Shaping a minibinder against a DUF3168 domain-containing protein

The starting design is an 81-residue, four-helix minibinder that lies across strands and loops of its target, a DUF3168 domain-containing protein from Sphingomonadaceae. Structures and effects alike come from comparing computed predictions, and none is measured.

Target sequence: MEEAFRAALLAHSGLAALVGTRIDWGLRGAVPSVRLQLVSKVPLYTYAGRIGFTPYRVQADCFGGRYGEAKRVARAVVAAVEALTRPQWDACFVEGERDDQDEDADGKPLARTSLDFRIWHHS

Starting design: SEKEKRRRDNRLMNEFITALIDAIQAGKVKSKEEFLRLVKNSSPEVRKGFKVFFEFLKEIGEEEAVRELEEVYKEIEELDQ

Predicted starting complex, target first:
Amino acid sequence: MEEAFRAALLAHSGLAALVGTRIDWGLRGAVPSVRLQLVSKVPLYTYAGRIGFTPYRVQADCFGGRYGEAKRVARAVVAAVEALTRPQWDACFVEGERDDQDEDADGKPLARTSLDFRIWHHS
Amino acid sequence: SEKEKRRRDNRLMNEFITALIDAIQAGKVKSKEEFLRLVKNSSPEVRKGFKVFFEFLKEIGEEEAVRELEEVYKEIEELDQ
Repeated sequence: MEEAFRAALLAHSGLAALVGTRIDWGLRGAVPSVRLQLVSKVPLYTYAGRIGFTPYRVQADCFGGRYGEAKRVARAVVAAVEALTRPQWDACFVEGERDDQDEDADGKPLARTSLDFRIWHHS
Repeated sequence: SEKEKRRRDNRLMNEFITALIDAIQAGKVKSKEEFLRLVKNSSPEVRKGFKVFFEFLKEIGEEEAVRELEEVYKEIEELDQ
């Protein structure tokens, strides 16, 4: 899932125009950038067997030097996620959107907008 | 719009999926009867989410899951009439 999800986001032209290739799992690149975090993965085992898709929760942290830049990156991430198609993918917001302030490695202020998704992946 | 319908359906399905995950982690869906109780004892919104989930399984070609869940689906359809 992780490799395929990152690849799908990288292929989205609107998002790539803002962050280039700076979309990484667990890592914040130079701003503007996206950091992806896997919150949970729960395979669906029931009496009917393993149902052939897996729900994930993914947090996307969208960074900018300023508030507006972080918001533009966040909107592009939403567009990229909504461009995912069945049957391999689907998604919805779980918690919505949170704005925050963060710091780079040198302690310099950054704007962060965090997005929470439920991602459904069928491999 | 079609986009709004998809978002609403996905939210309903997610409510059911969330309830299903909880039941899986509690060991409460190891039989058809337990699965049926999960759906029957759920809110109207979660039961609607199950119906969306069943149709989604058909759309993505999960034929074995559809076959196994069909009786549950039919009983829930009768309940909601």

Residues belong to the binder unless marked as the target's. Helix 1 runs from polar contacts with target R86 and D90, past target W120, to target V42 and L44. Helix 3 covers target F53, while helices 2 and 4 meet the loop around target Y47. Each variant is built on, and compared with, the best so far, called the working design.

N10E+I21S+F35L is worth a look, because it is predicted to impair binding. N10 normally hydrogen-bonds to target R86, D90 and A91, I21 rests on target V42 and P55, and F35 on target T46 and Y47. The variant cannot be placed reliably, but a carboxylate near target D90 and two smaller side chains are plausible liabilities.

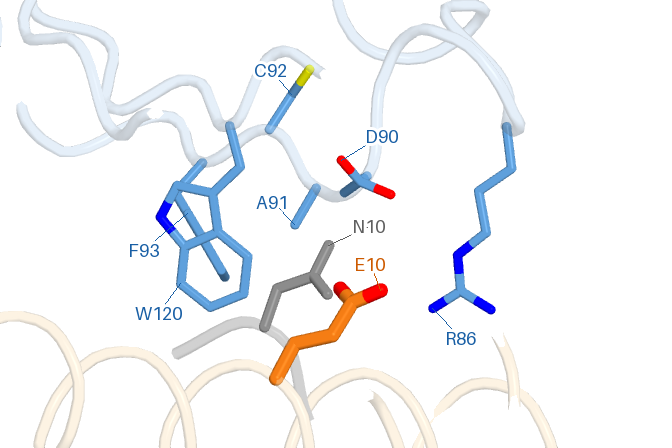
N10E near target R86, D90 and W120, with the old side chain gray, the new one orange and target residues blue. The close-ups each come from a single predicted structure, whose polar contacts are dashed; only those that persist from model to model count as bonds in the text.

On this prediction, I24Q+K30F+F56Y would make binding stronger. Where I24 only packs, Q24 hydrogen-bonds to the backbone of target P43 and Y45. Y56 keeps the ring contacts with target F53 and R86 and adds a hydrogen bond to target D90. Position 30 hardly reaches the target either way, so the new polar bonds probably matter most, outweighing a lost backbone bond between V29 and target Y47. This becomes the working design.

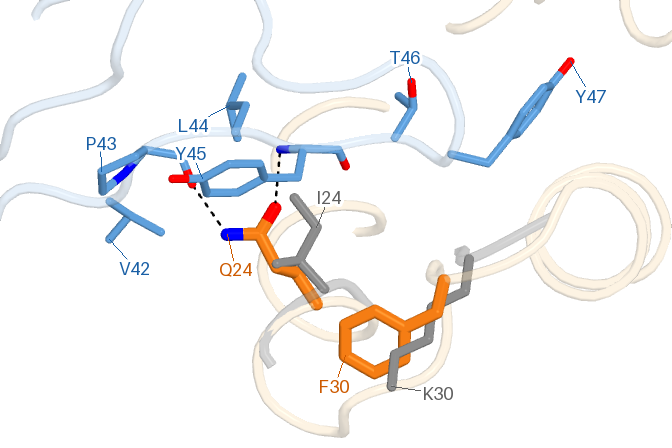
I24Q and K30F beside target P43, Y45 and Y47.

M13F+T18S+L57F is computed to be very unfavorable for binding. Beforehand, M13 lies against target W120, T18 hydrogen-bonds to target R118, and L57 touches target I51. No dependable pose emerges afterward, so crowding by the two rigid rings is only a guess.

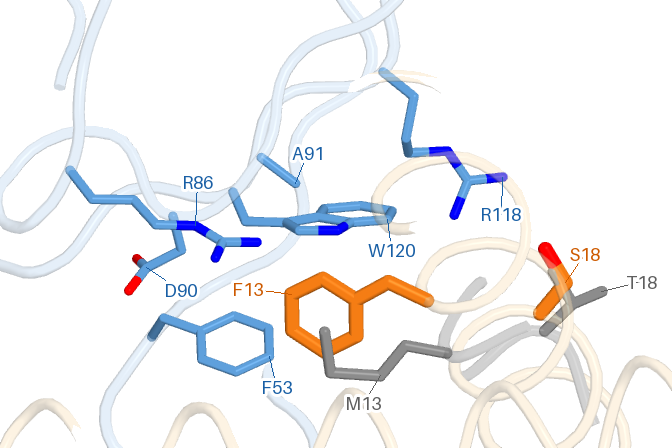
M13F and T18S with target F53, R118 and W120.

Following L20K+F53L, the modelled complex shows greatly impaired binding. K20 gains a hydrogen bond to the backbone of target Y45, but brings charge to a largely nonpolar patch. Shrinking binder F53 preserves contact with target F53 and loses target I51. Either change could be responsible.

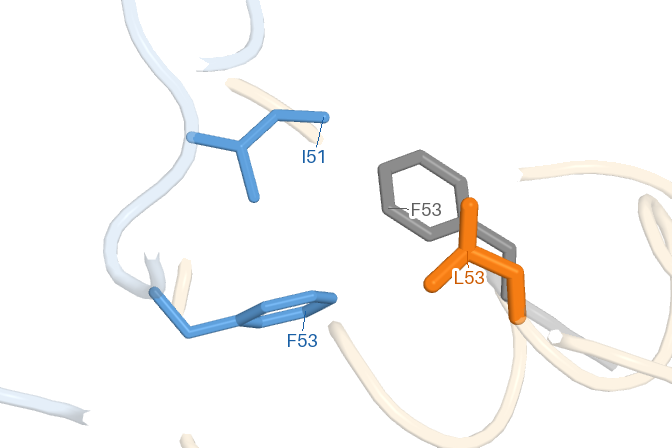
Binder F53L against target I51 and F53.

The thing to know about R6Y+N14A+T18R is that it leaves the predicted interaction about the same. Y6 settles against target R86, and A14 still touches target F93 and W120. Both hydrogen bonds to target R118 disappear, and R18 puts a like charge beside it. Gains may offset losses, and the mutations are not kept.

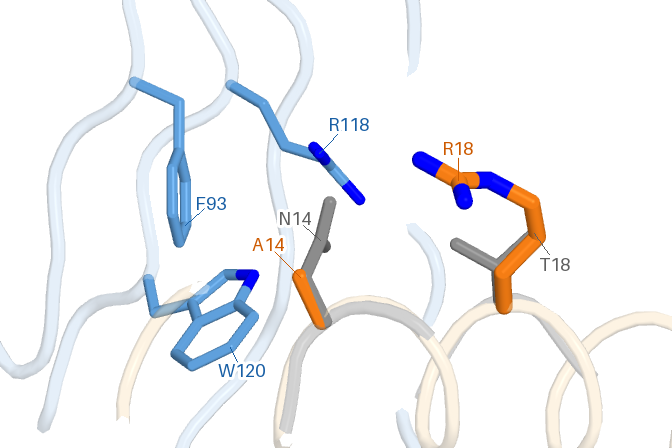
N14A and T18R near target F93, R118 and W120.

When you put E15K+V29G+E62L into the binder, predicted affinity falls sharply. Position 15 has no stable contact either way, G29 gives up a faint touch on target Y45 through Y47, and L62 grazes target G52 just as E62 does. These contacts do not explain the drop.

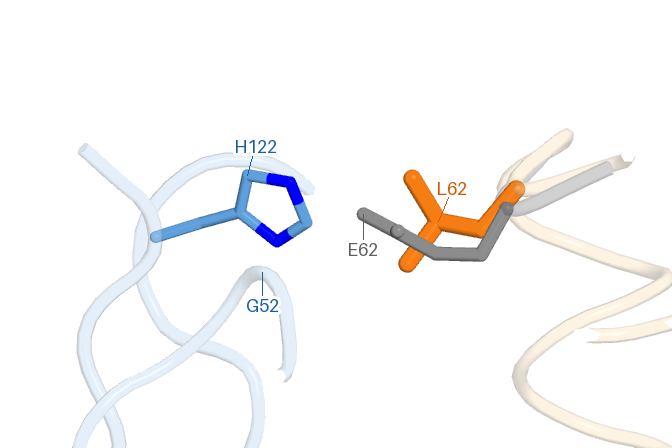
E62L near target G52 and H122.

Q25F+A65M+E68Y deserves a look, because it severely impairs modelled binding. F25 reaches target V42 and M65 spreads over target T46, A48 and I51, but Y68 loses the backbone hydrogen bond to target Y47. K32 and F35 also leave that tyrosine, suggesting that the added bulk disturbs the fit around the loop.

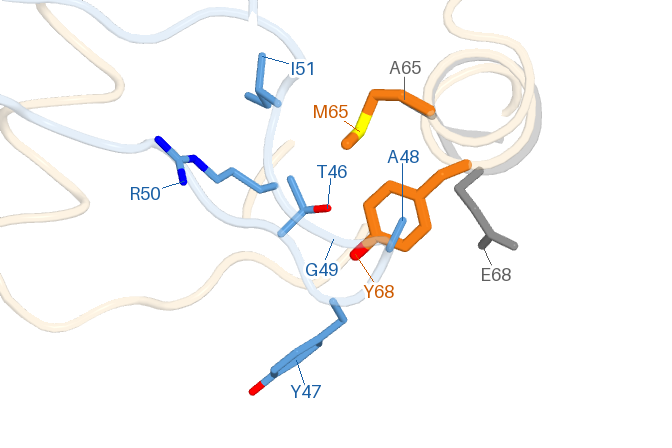
A65M and E68Y with target T46, Y47, A48 and I51.

By this prediction, N14H+E59D+L69F would make binding much weaker. H14 retains the bond to target R118 but leaves target W120, while D59 preserves the salt bridge to target R86. F69 touches more of the loop around target Y47. N10 and T18 each lose a hydrogen bond, so the larger side chains may be unseating helix 1.

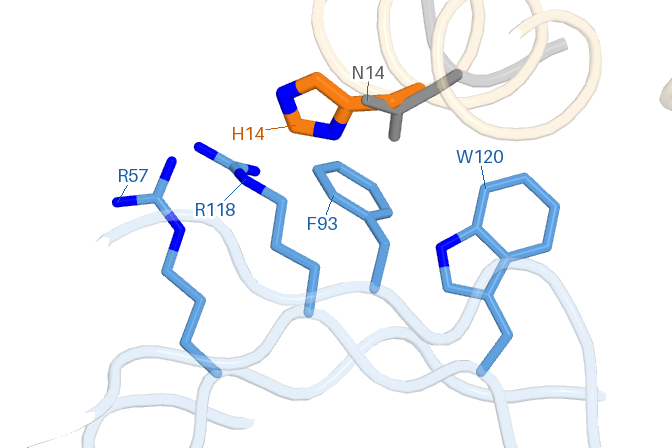
N14H among target F93, R118 and W120.

F35L+Y56R+I60A is expected to be highly unfavorable for binding, and its pose is uncertain. It removes the F35 ring from target T46 and Y47 and trims I60, which meets target H122. It also replaces Y56, a partner of target D90, with a positive charge that target R86 might repel.

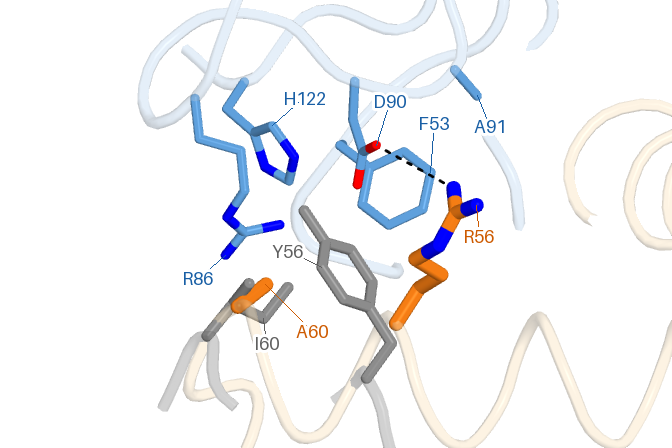
Y56R and I60A near target R86, D90 and H122.

Following R6Q+E68H, the complex shows improved binding in the prediction. Position 6 only brushes target R86 before and after. H68 keeps the backbone bond to target Y47 and the contact with target A48, and now also packs against the tyrosine, a likely source of the gain. V29 regains its backbone bond to target Y47. Both mutations join the working design.

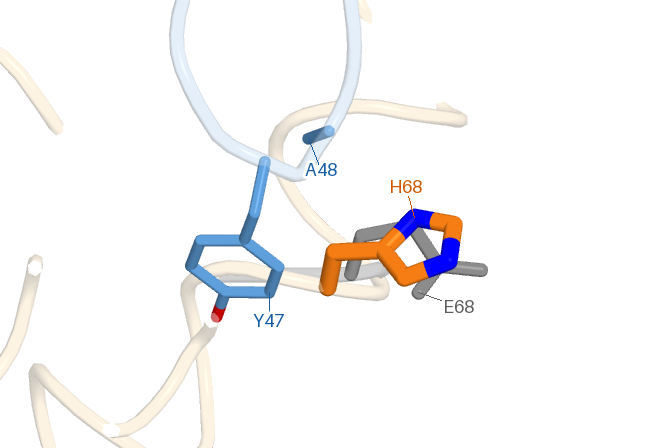
E68H beside target Y47 and A48.

The point about S31A+K32L+L69V is that it greatly weakens the computed interaction. K32 and L69 both lean on target Y47, and neither replacement does. L32 moves to target Y45 and T46, and V69 makes no lasting contact. A31 picks up target T46 and Y47, apparently too little to compensate.

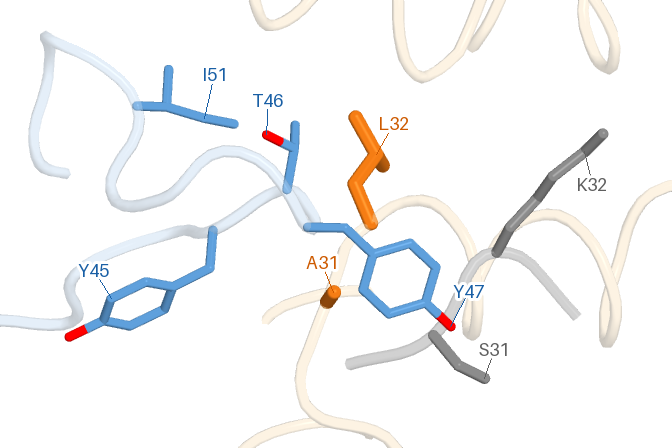
K32L and S31A near target Y45, T46 and Y47, with the old binder overlaid on the new pose.

When you introduce M13F+S31W+H68V, expected affinity falls steeply. F13 keeps target W120 and adds target F53 and A91, W31 remains peripheral, and V68 keeps the histidine's contacts. However, the bonds from N10 to target R86 and from Y56 to target D90 vanish, perhaps displaced by the ring at 13.

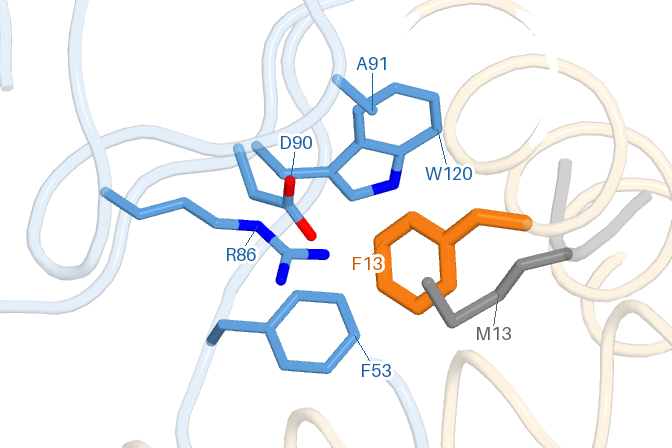
M13F among target F53, A91 and W120.

M13N+N14Y merits a look, because it is predicted to impair binding badly. Both positions still touch target W120, and new hydrogen bonds link N13 to target D90 and Y14 to target E95. Yet positions 14 and 18 stop bonding to target R118, and N10 to target R86. The new bonds seem a poor trade for that network and methionine's nonpolar surface.

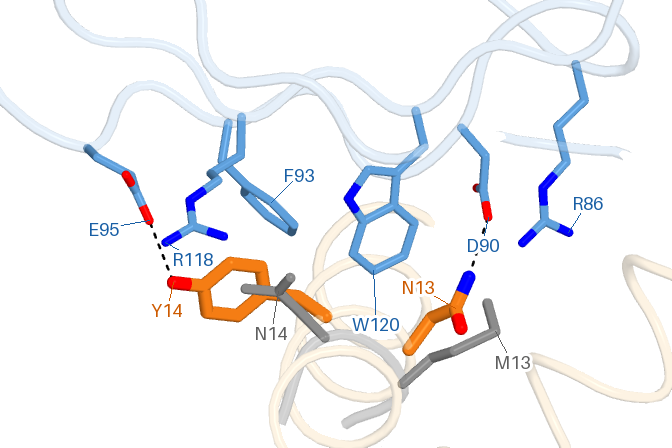
N14Y and M13N with target D90, E95, R118 and W120.

On this prediction, N14S+Y56S+H68L would make binding far weaker. The serines still hydrogen-bond, S14 to target R118 and S56 to target D90. What goes is packing: position 14 on target F93, 56 on target F53 and R86, and 68 on target Y47. Hydrogen bonds alone appear insufficient here.

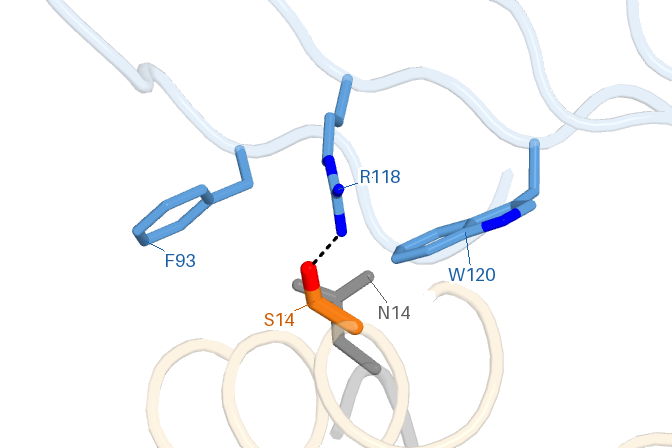
N14S near target F93, R118 and W120.

L20V+L57F is modelled as strongly unfavorable for binding. In the working design, L20 meets target T46 and L57 skims target I51. The variant has no trustworthy pose. Valine is shorter and less suited to a helix, and phenylalanine may be too bulky, but their effects cannot be separated.

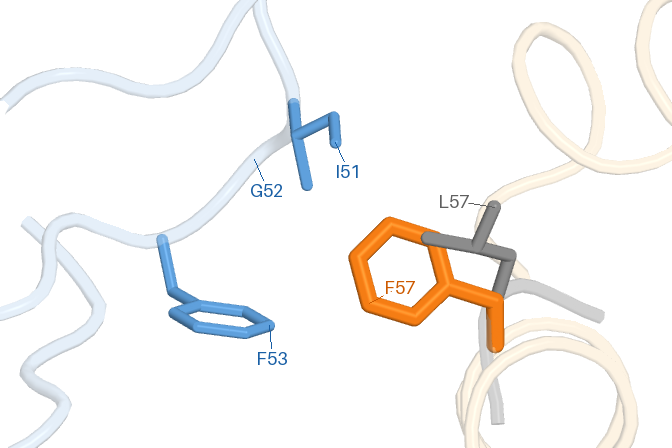
L57F beside target I51, G52 and F53.

After M13F+Q24L+K32L, the predicted complex shows much poorer binding, with no reliable arrangement. Leucine's side chain cannot reproduce the bonds from Q24 to the backbone of target P43 and Y45. The contacts of M13 with target W120 and K32 with target Y47 may suffer too.

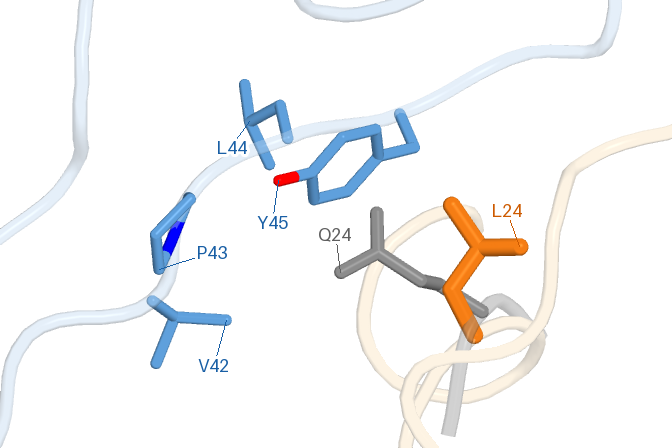
Q24L near target P43, L44 and Y45, with the variant overlaid on the earlier design's pose.

The thing to know about Q24R+Y56Q+L69V is that it drastically weakens the predicted interaction. It alters the amide bonded to target P43 and Y45, the ring on target F53 and R86, and the leucine on target Y47. The new contacts are unclear, but disturbing three anchors together could explain the loss.

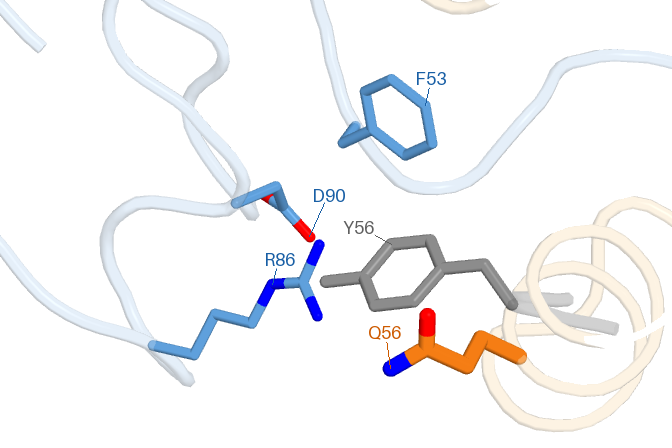
Y56Q near target F53, R86 and D90, with the variant overlaid on the earlier design's pose.

When you put A19L+V29G+E62K into the binder, predicted affinity rises. Position 19 makes no stable contact, and G29 loses the backbone bond to target Y47. E62 hydrogen-bonds to the backbone of target G52, whereas K62 lies along target G52 and H122 and bonds to the backbone of target S123. Lysine's long reach and hydrogen-bond-donating tip are the likeliest explanation, although no variant isolates E62K. All three mutations are carried forward.

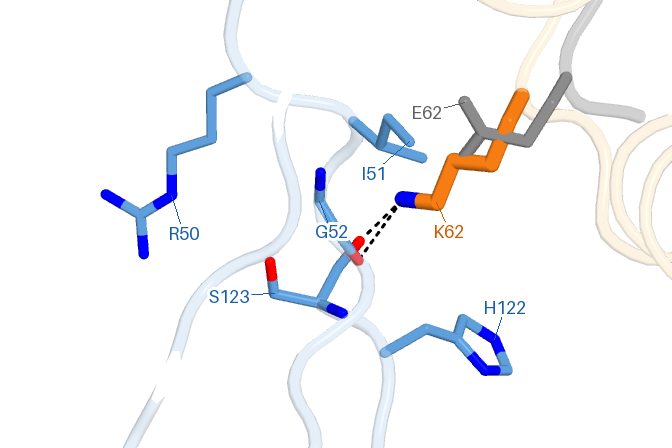
E62K beside target G52, H122 and S123.

That variant is the best overall, with far better predicted binding than the start. It carries R6Q+A19L+I24Q+V29G+K30F+F56Y+E62K+E68H.

Final design: SEKEKQRRDNRLMNEFITLLIDAQQAGKGFSKEEFLRLVKNSSPEVRKGFKVFFEYLKEIGKEEAVRHLEEVYKEIEELDQ

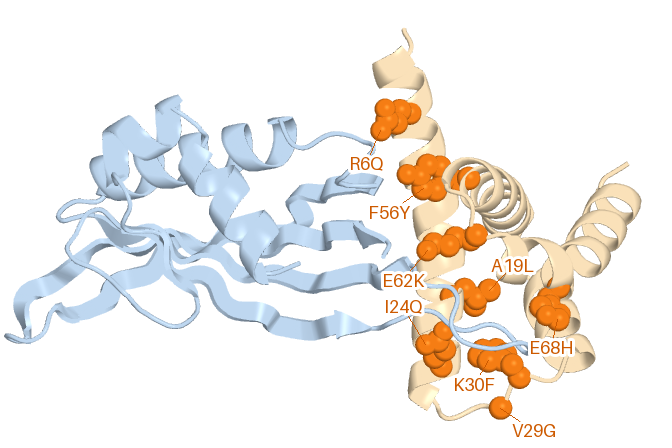
The whole final complex, with the target pale blue, the binder pale orange and side chains that differ from the start as orange spheres.

The predictions favor a nonpolar center of moderate bulk: M13 on target W120, I17, L20 and I21 across target V42, L44 and P55, and binder F53 and L57 over target F53 and I51. Around it, they favor side chains that pack and hydrogen-bond at once: N10 at target R86 and F93, Q24 at the target P43 to Y45 backbone, Y56 at target R86 and D90, and K62 at target H122 and S123. The loop around target Y47 is best held by K32, F35, H68 and L69. N14 and T18 bond to target R118, though one variant loses both bonds at little net cost.

The predictions disfavor variants that put phenylalanine at 13 or 57, remove the ring at 35, 53 or 56, or replace L20, Q24, K32 or L69. Because the mutations come in groups, these are patterns rather than isolated effects. Extra contact tends to count for little when established contacts are lost to make it.